# Mutations in a minibinder against a SUKH-3 domain protein

The surface that this binder covers is a patch of loops and strands on a SUKH-3 domain containing protein from Nocardia cyriacigeorgica. It presents aromatic and aliphatic side chains, several charged groups and accessible stretches of backbone. The binder is a helical minibinder of 88 residues. All structures and effects on binding described here are computed, not measured.

Target sequence: MTNLSWPSQITAEVVTRAGWSPERKIDIQPWLDDLGSQGFSFSQYAIDVLTSFGGLRIPPQKIEGALYAGTEIEFDPMEVGDGMRERYVNIESRLGQRLSPLADCGGESSLLIAENGSILQDWSGGIRLLGKTFPDALDLAIRRHKWPVSVVEFGKDEE

Starting design: MTEAEQIVERVYARLRAIGYEPVFSVEETIRNYFQVMRVQGGEEDKTDAELREMLEEKVKDPAFAAGFEALLEEQGKAAAEDLEAFRQ

Computed backbone of the complex, before any changes:
Amino acid sequence: MTNLSWPSQITAEVVTRAGWSPERKIDIQPWLDDLGSQGFSFSQYAIDVLTSFGGLRIPPQKIEGALYAGTEIEFDPMEVGDGMRERYVNIESRLGQRLSPLADCGGESSLLIAENGSILQDWSGGIRLLGKTFPDALDLAIRRHKWPVSVVEFGKDEE
Amino acid sequence: MTEAEQIVERVYARLRAIGYEPVFSVEETIRNYFQVMRVQGGEEDKTDAELREMLEEKVKDPAFAAGFEALLEEQGKAAAEDLEAFRQ
């Protein structure tokens, strides 16, 4: 992800403080092997994002202009995906998109990468769209300057 | 039901009338606004109970109540437009 353009200086500074750099590259093959054996498939975009951001933790950010509270974002696809394939098969069917695990958000929700590049958030009440690209989605997750988009609502008993 | 909750419910009724289910519950929207009061309003040392009382006093001012309603309406309508774009 050497050519990422961050939507805001705030997000560029936050990810840099968390240890990100354009040259960052980690070995994600153990994740690809394990989660792949469970039935997940990873687009090249998902591989690129995880190779760049995997293992990073972004603490909750106090941001002037935020409309809601933030969480820690931990880029640990095993935390998100391990044992969860059946859930995401069902969600993929509803969305028409393959999904791969991306990040845990404060133990309260999970981020997924859709095959079309969109970043989605799985929480108890449904699925939210955070952005059509990873930089846009991470900017929203950090700055919280607008509501995310509700794209699937689970039934009231699932809340 | 508090005055602030009534404002949220009115916005939500309009959003649902155009086919959009709001991403936050009424109570979550109120608690989200406590975050705004803490960070932007300088009320970081206040409890939720204190902030709830303060919000109820603020919405008695018609200008504040209108601004609060407008903020929620703007966020909800923008999300509804994005949902329509996502479905196409």

In the starting design, binder helix 2 lies against target G65, L67, Y68 and A69. The loop before that helix reaches target W147, P148 and S150, while helix 4 runs from target L67 and W147 to L129, V149 and V151. Each step makes one mutation in the running best, which is initially the starting design.

## Step 1: F to L at position 86

Changing F to L at position 86, within the binding region, is predicted to disfavor binding. Binder F86, near the end of helix 4, rests against the target strand residues L129 and V151. Leucine keeps only the L129 contact, which suggests that it is too small to span both. The starting design remains the running best.

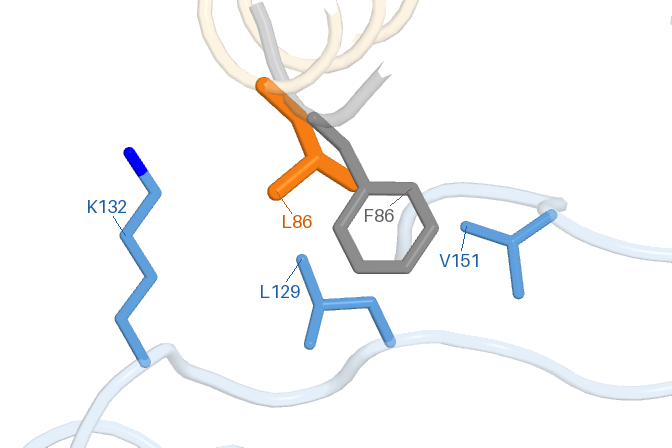
F to L at position 86, with the old side chain in gray, the new one in orange and target L129, K132 and V151 in blue. Throughout, dashed lines are the polar contacts of just the one model drawn; the text follows the consensus of the predictions, so the two can differ.

## Step 2: A to E at position 17

The variant with A to E at position 17 is expected to keep roughly the affinity of the running best. Neither side chain at this helix 1 position makes a lasting contact with the target, which may be why the added charge is tolerated. Elsewhere, the backbone of binder A85 gains a hydrogen bond to target K132, without evident benefit. The mutation is not carried forward.

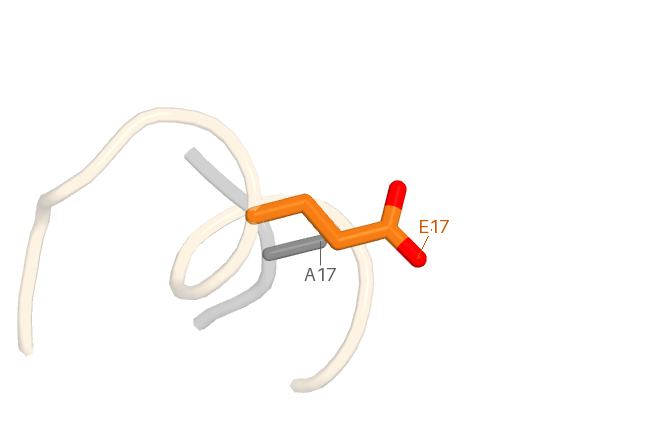
A to E at position 17, with no target residue near enough to be drawn.

## Step 3: Q to I at position 75

Introducing Q to I at position 75 lowers the binder's predicted affinity. From helix 4, Q75 touches target L67, K146 and W147 and hydrogen bonds to the W147 backbone. Isoleucine still meets L67 and W147, but loses K146 and has no polar group to make the bond.

Binder Y20 also loses its hydrogen bond to the target S150 backbone, and binder F24 and V36 part from target P148 and L67, respectively. New contacts from binder V23 to target V149 and from the binder A85 backbone to target K132 apparently do not compensate. Q75 stays.

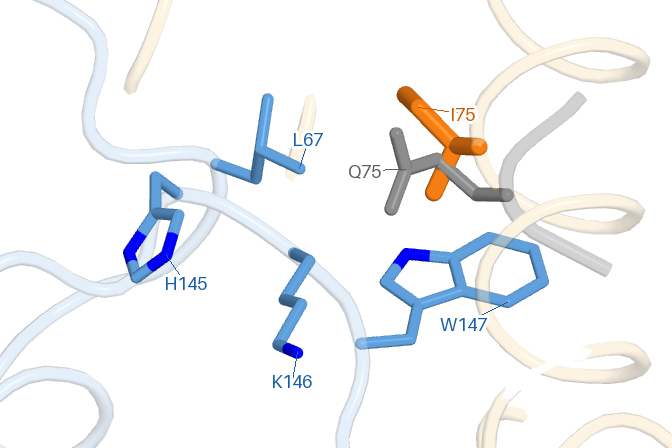
Q to I at position 75, beside target L67, H145, K146 and W147.

## Step 4: D to W at position 82

Compared with the running best, D to W at position 82 gives much weaker predicted binding. Binder D82, in helix 4, touches only target V149. Tryptophan instead contacts target L95, S118, L120, L129, K132 and V151 and hydrogen bonds to S118, but the binder now sits differently on the target. The large ring probably makes these contacts at the expense of the overall fit, and it is discarded.

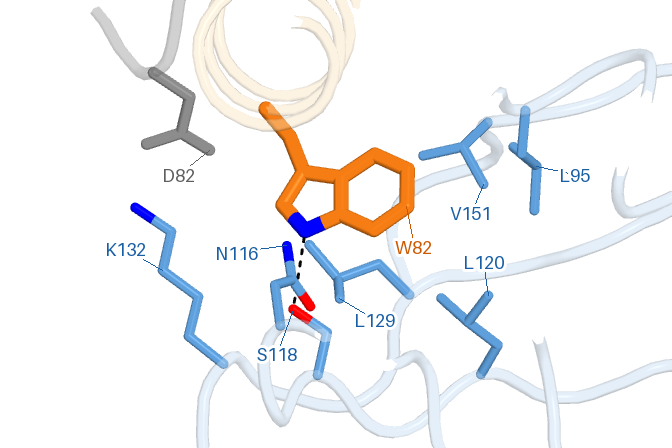
D to W at position 82, with the old binder laid onto the new pose, near target L95, S118, L120, L129, K132 and V151.

## Step 5: Q to Y at position 40

Following Q to Y at position 40, the binder is expected to bind far less tightly. Q40, in helix 2, lies against target loop residue G65. Tyrosine retains that contact, adds target E64 and hydrogen bonds to the G65 backbone. These local gains do not explain the large loss. The running best is unchanged.

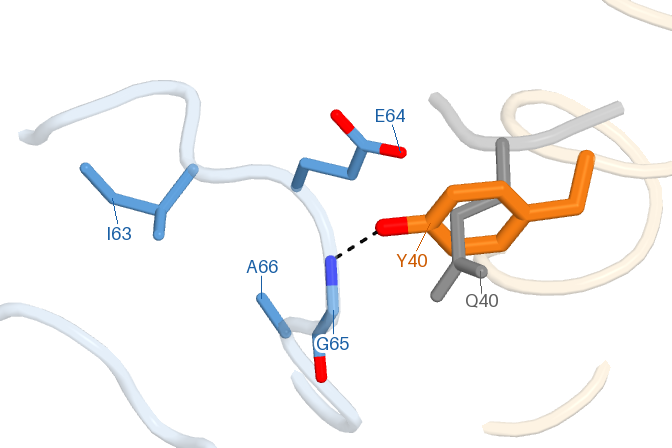
Q to Y at position 40, beside target I63, E64, G65 and A66.

## Step 6: E to Y at position 21

Changing E to Y at position 21 has an essentially neutral influence on modelled binding. Binder loop residue E21 touches target E153, and tyrosine reaches both E153 and K156. Removing one of two neighboring acids could ease repulsion, but this contact may simply contribute little. E21 is retained.

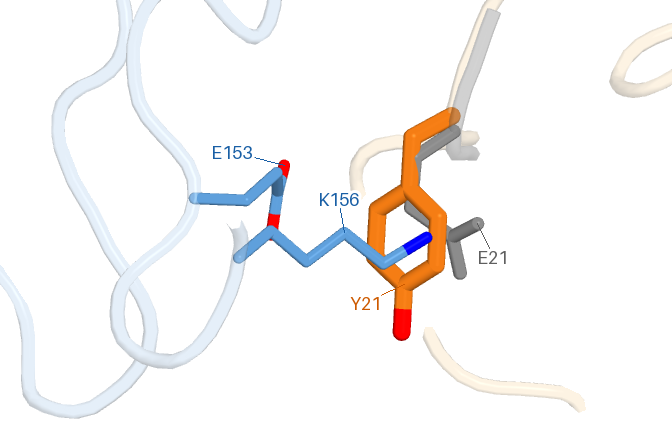
E to Y at position 21, beside target E153 and K156.

## Step 7: F to I at position 86

The variant with F to I at position 86 is predicted to lose affinity. Like leucine, isoleucine holds on to target L129 and gives up V151. Two differently branched side chains thus behave alike, suggesting that hydrophobic character cannot replace the reach of the phenyl ring. F86 stays.

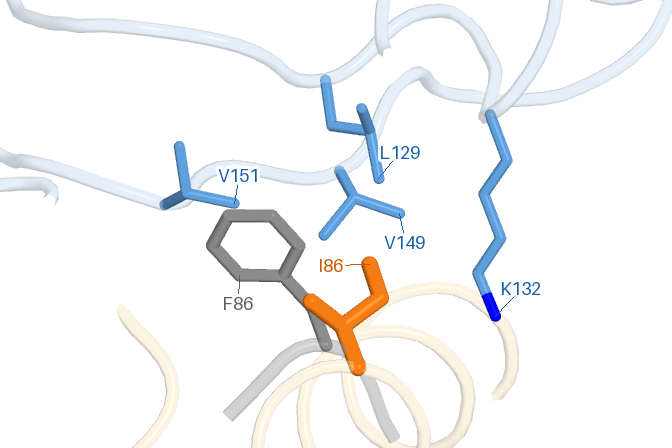
F to I at position 86, near target L129, K132, V149 and V151.

## Step 8: Q to H at position 75

Introducing Q to H at position 75 leaves the computed affinity about the same. Histidine keeps target L67 and W147 but loses K146 and the hydrogen bond to the W147 backbone, while binder A79 comes into contact with W147. That added packing may offset the missing bond. With no clear gain, the mutation is set aside.

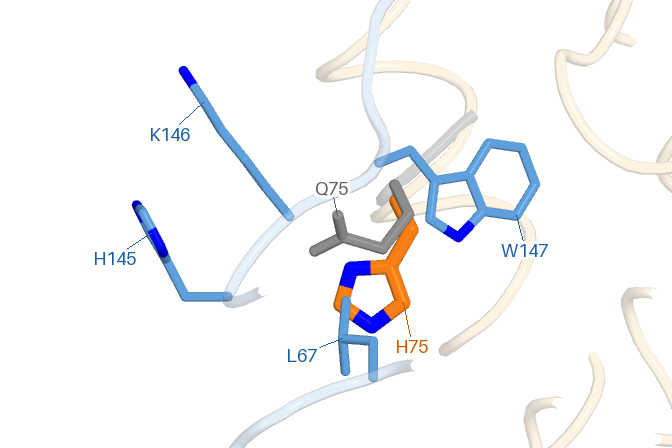
Q to H at position 75, near target L67, H145, K146 and W147.

## Step 9: F to D at position 86

Against the running best, F to D at position 86 is predicted to bind far more weakly. The variant cannot be placed reliably on the target, so its contacts are unknown. A short, charged side chain is costly to strip of water and is probably ill suited to the nonpolar target pair L129 and V151 that phenylalanine covers. The mutation is dropped.

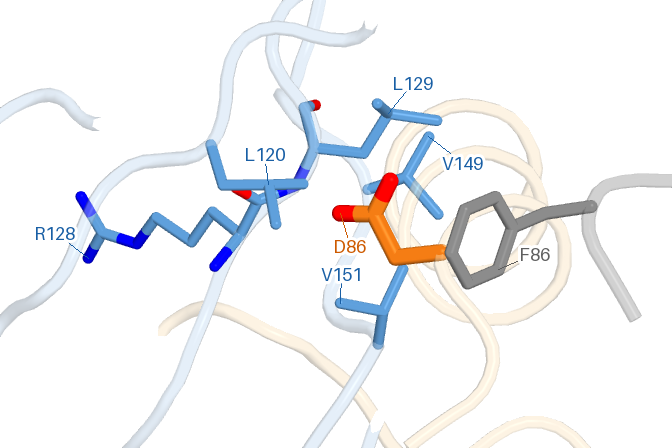
F to D at position 86, with the variant laid onto the earlier design's pose, near target L120, R128, L129, V149 and V151.

## Step 10: N to D at position 32

After N to D at position 32, the binder is predicted to hold the target less tightly. At this helix 2 position, both side chains lie against target Y68, so the contacts offer no explanation. Because the two are nearly the same shape, the cost may come from placing a negative charge beside an aromatic ring. Aspartate is not adopted.

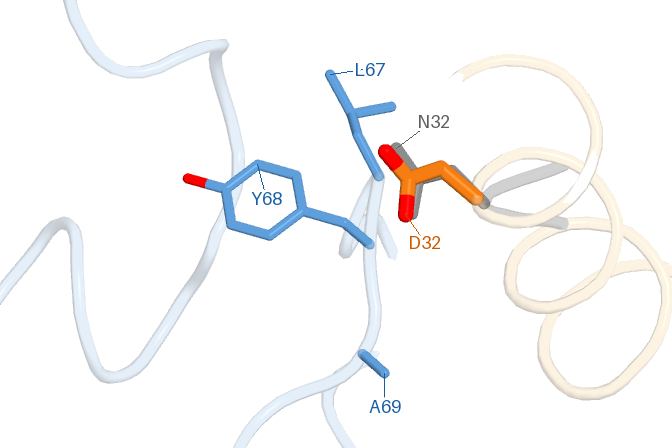
N to D at position 32, beside target L67, Y68 and A69.

## Step 11: L to V at position 71

Changing L to V at position 71 disfavors binding in the prediction. Neither residue contacts the target consistently, so the cause is unclear. Valine is smaller and branches at the beta carbon, which suits helices less well, and it may unsettle helix 4. L71 stays.

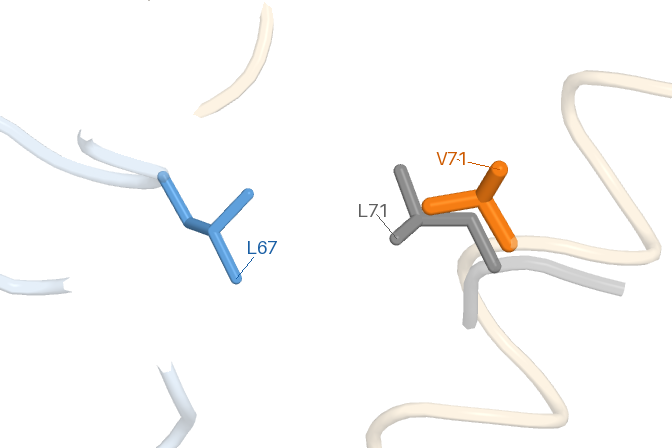
L to V at position 71, with target L67.

## Step 12: V to Y at position 23

The variant with V to Y at position 23 is expected to suffer a large loss of affinity. Binder loop residue V23 nestles among target R128, W147, P148 and S150. With tyrosine, no dependable arrangement of the complex emerges. A plausible reading is that the space fitting valine cannot accept a large ring. V23 is kept.

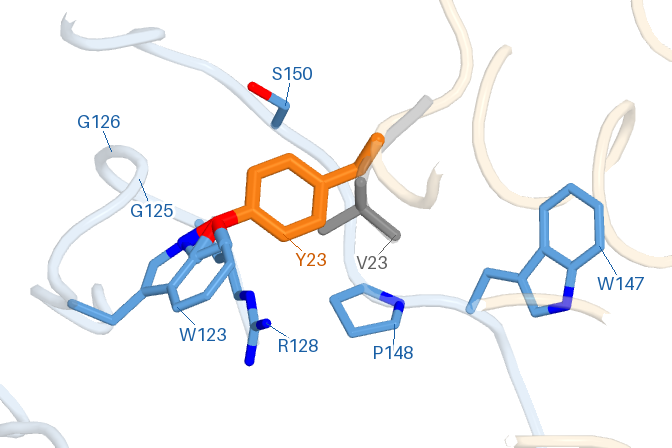
V to Y at position 23, near target W123, R128, W147, P148 and S150.

## Step 13: F to V at position 86

Introducing F to V at position 86 reduces the modelled affinity. Valine touches target L129 but not V151, repeating the pattern of leucine and isoleucine. This strengthens the inference that the position needs to bridge both target residues. The running best keeps phenylalanine.

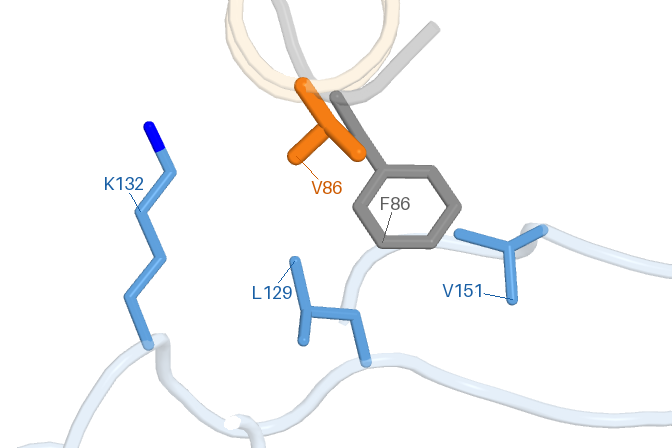
F to V at position 86, near target L129, K132 and V151.

## Step 14: Q to M at position 75

Relative to the running best, Q to M at position 75 gives weaker predicted binding. Methionine preserves the contacts with target L67 and W147 but loses K146 and the backbone hydrogen bond, and binder V39 separates from target K62. Since methionine is about as long as glutamine, the missing amide is a likelier cause than size. The starting design is still the running best.

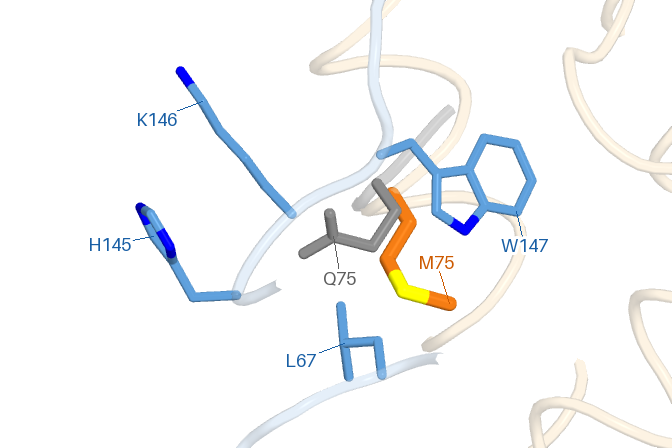
Q to M at position 75, beside target L67, H145, K146 and W147.

## Step 15: T to V at position 29

Following T to V at position 29, the binder is expected to bind more tightly. T29, in helix 2, only grazes target W147, whereas valine settles against it, and binder L72 now meets W147 too. Replacing a hydroxyl with a methyl group preserves the shape while probably giving the indole ring a better nonpolar partner. This variant becomes the running best.

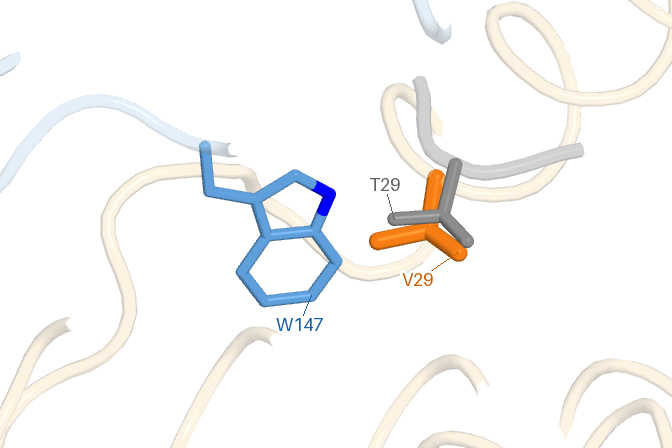
T to V at position 29, beside target W147.

## Step 16: F to L at position 86, with V29 present

In the new running best, F to L at position 86 is predicted to strongly disfavor binding. Leucine again keeps target L129 and loses V151, so the added packing at target W147 does not appear to substitute for this contact. The contacts do not show why the penalty exceeds that in step 1. F86 stays.

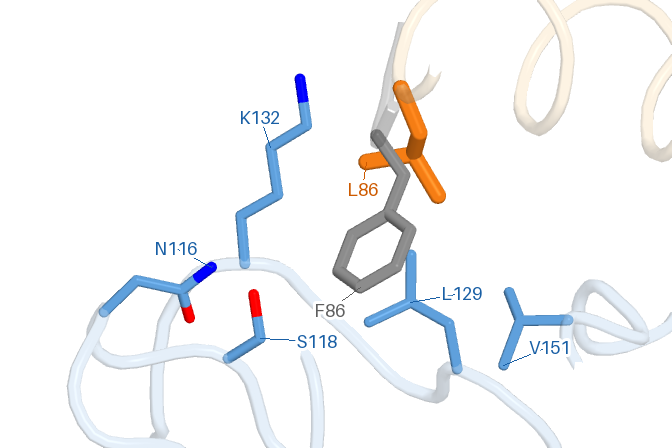
F to L at position 86, near target N116, S118, L129, K132 and V151.

## Step 17: Q to H at position 75, with V29 present

The variant with Q to H at position 75 shows a steep fall in predicted affinity. As in step 8, histidine keeps target L67 and W147 but loses K146 and the backbone hydrogen bond. This time binder A79 gains no contact, binder V29 leaves target W147, and binder Y20 loses both its packing and its hydrogen bond with target S150.

A mutation tolerated in one design can therefore be costly in a close relative, here perhaps because it undoes the newly gained packing. Q75 is retained.

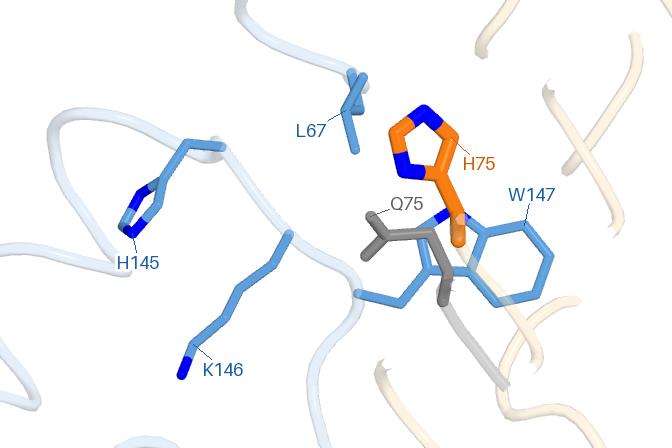
Q to H at position 75, beside target L67, H145, K146 and W147.

## Step 18: N to L at position 32, with V29 present

Introducing N to L at position 32 greatly raises the predicted affinity. Asparagine lies against target Y68, whereas leucine joins binder V29 on target W147, and the binder shifts. Binder F24 gains target V149, and binder V36 forms a backbone-to-backbone hydrogen bond with target L67.

In exchange, binder Y12 leaves target W147, binder Y20 loses its packing and hydrogen bond with target S150, and binder E28 approaches the like-charged target E153. Nonpolar packing on the tryptophan and the new backbone bond probably outweigh these costs. A preference for a nonpolar residue here also fits the loss with aspartate. The mutation is carried forward.

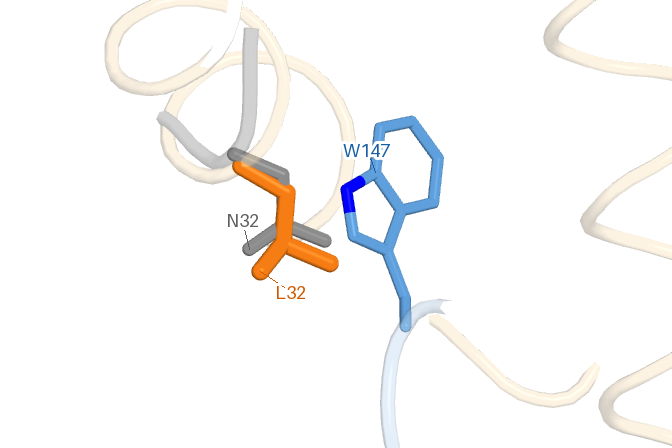
N to L at position 32, with the old binder laid onto the new pose, beside target W147.

## The design with T to V at position 29 and N to L at position 32

The best design overall combines these two helix 2 mutations. It is predicted to bind far better than the starting design, and its interface is modelled with confidence.

Final design: MTEAEQIVERVYARLRAIGYEPVFSVEEVIRLYFQVMRVQGGEEDKTDAELREMLEEKVKDPAFAAGFEALLEEQGKAAAEDLEAFRQ

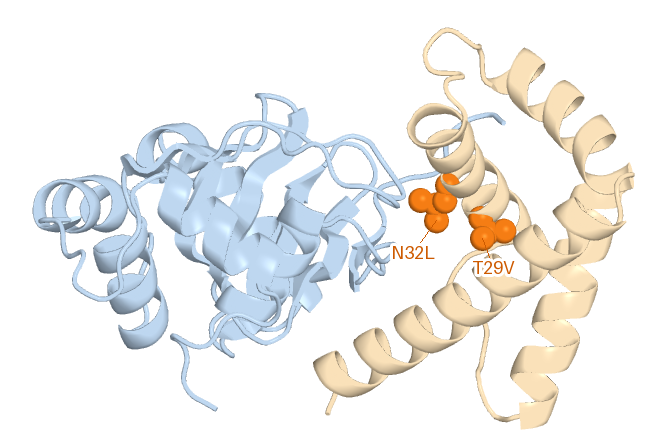
The whole final complex, with the target in pale blue, the binder in pale orange and the side chains that differ from the start as orange spheres.

## What the target wants from a binder

The predictions favor a nonpolar surround for target W147, supplied in the final design by binder F24, V29, L32, L71 and L72. Both improvements replace a small polar side chain with an aliphatic one that meets this tryptophan. Glutamine is the most dependable residue tried at binder position 75, where it finally hydrogen bonds to the backbone of target H145 and W147.

At binder position 86, the predictions favor phenylalanine, whose ring ends up against target L95, S118, L129 and V151. Polar contacts complete the modelled interface: binder V36 and Q40 hydrogen bond to the backbone of the target loop from G65 to L67, binder D82 forms a salt bridge with target K146, and the binder A85 backbone bonds to target K132.

In the binder, the predictions argue against smaller or charged residues at position 86, nonpolar replacements at 75, aspartate at 32 and valine at 71. They also disfavor bulky aromatics at 23, 40 and 82, even where these touch more of the target.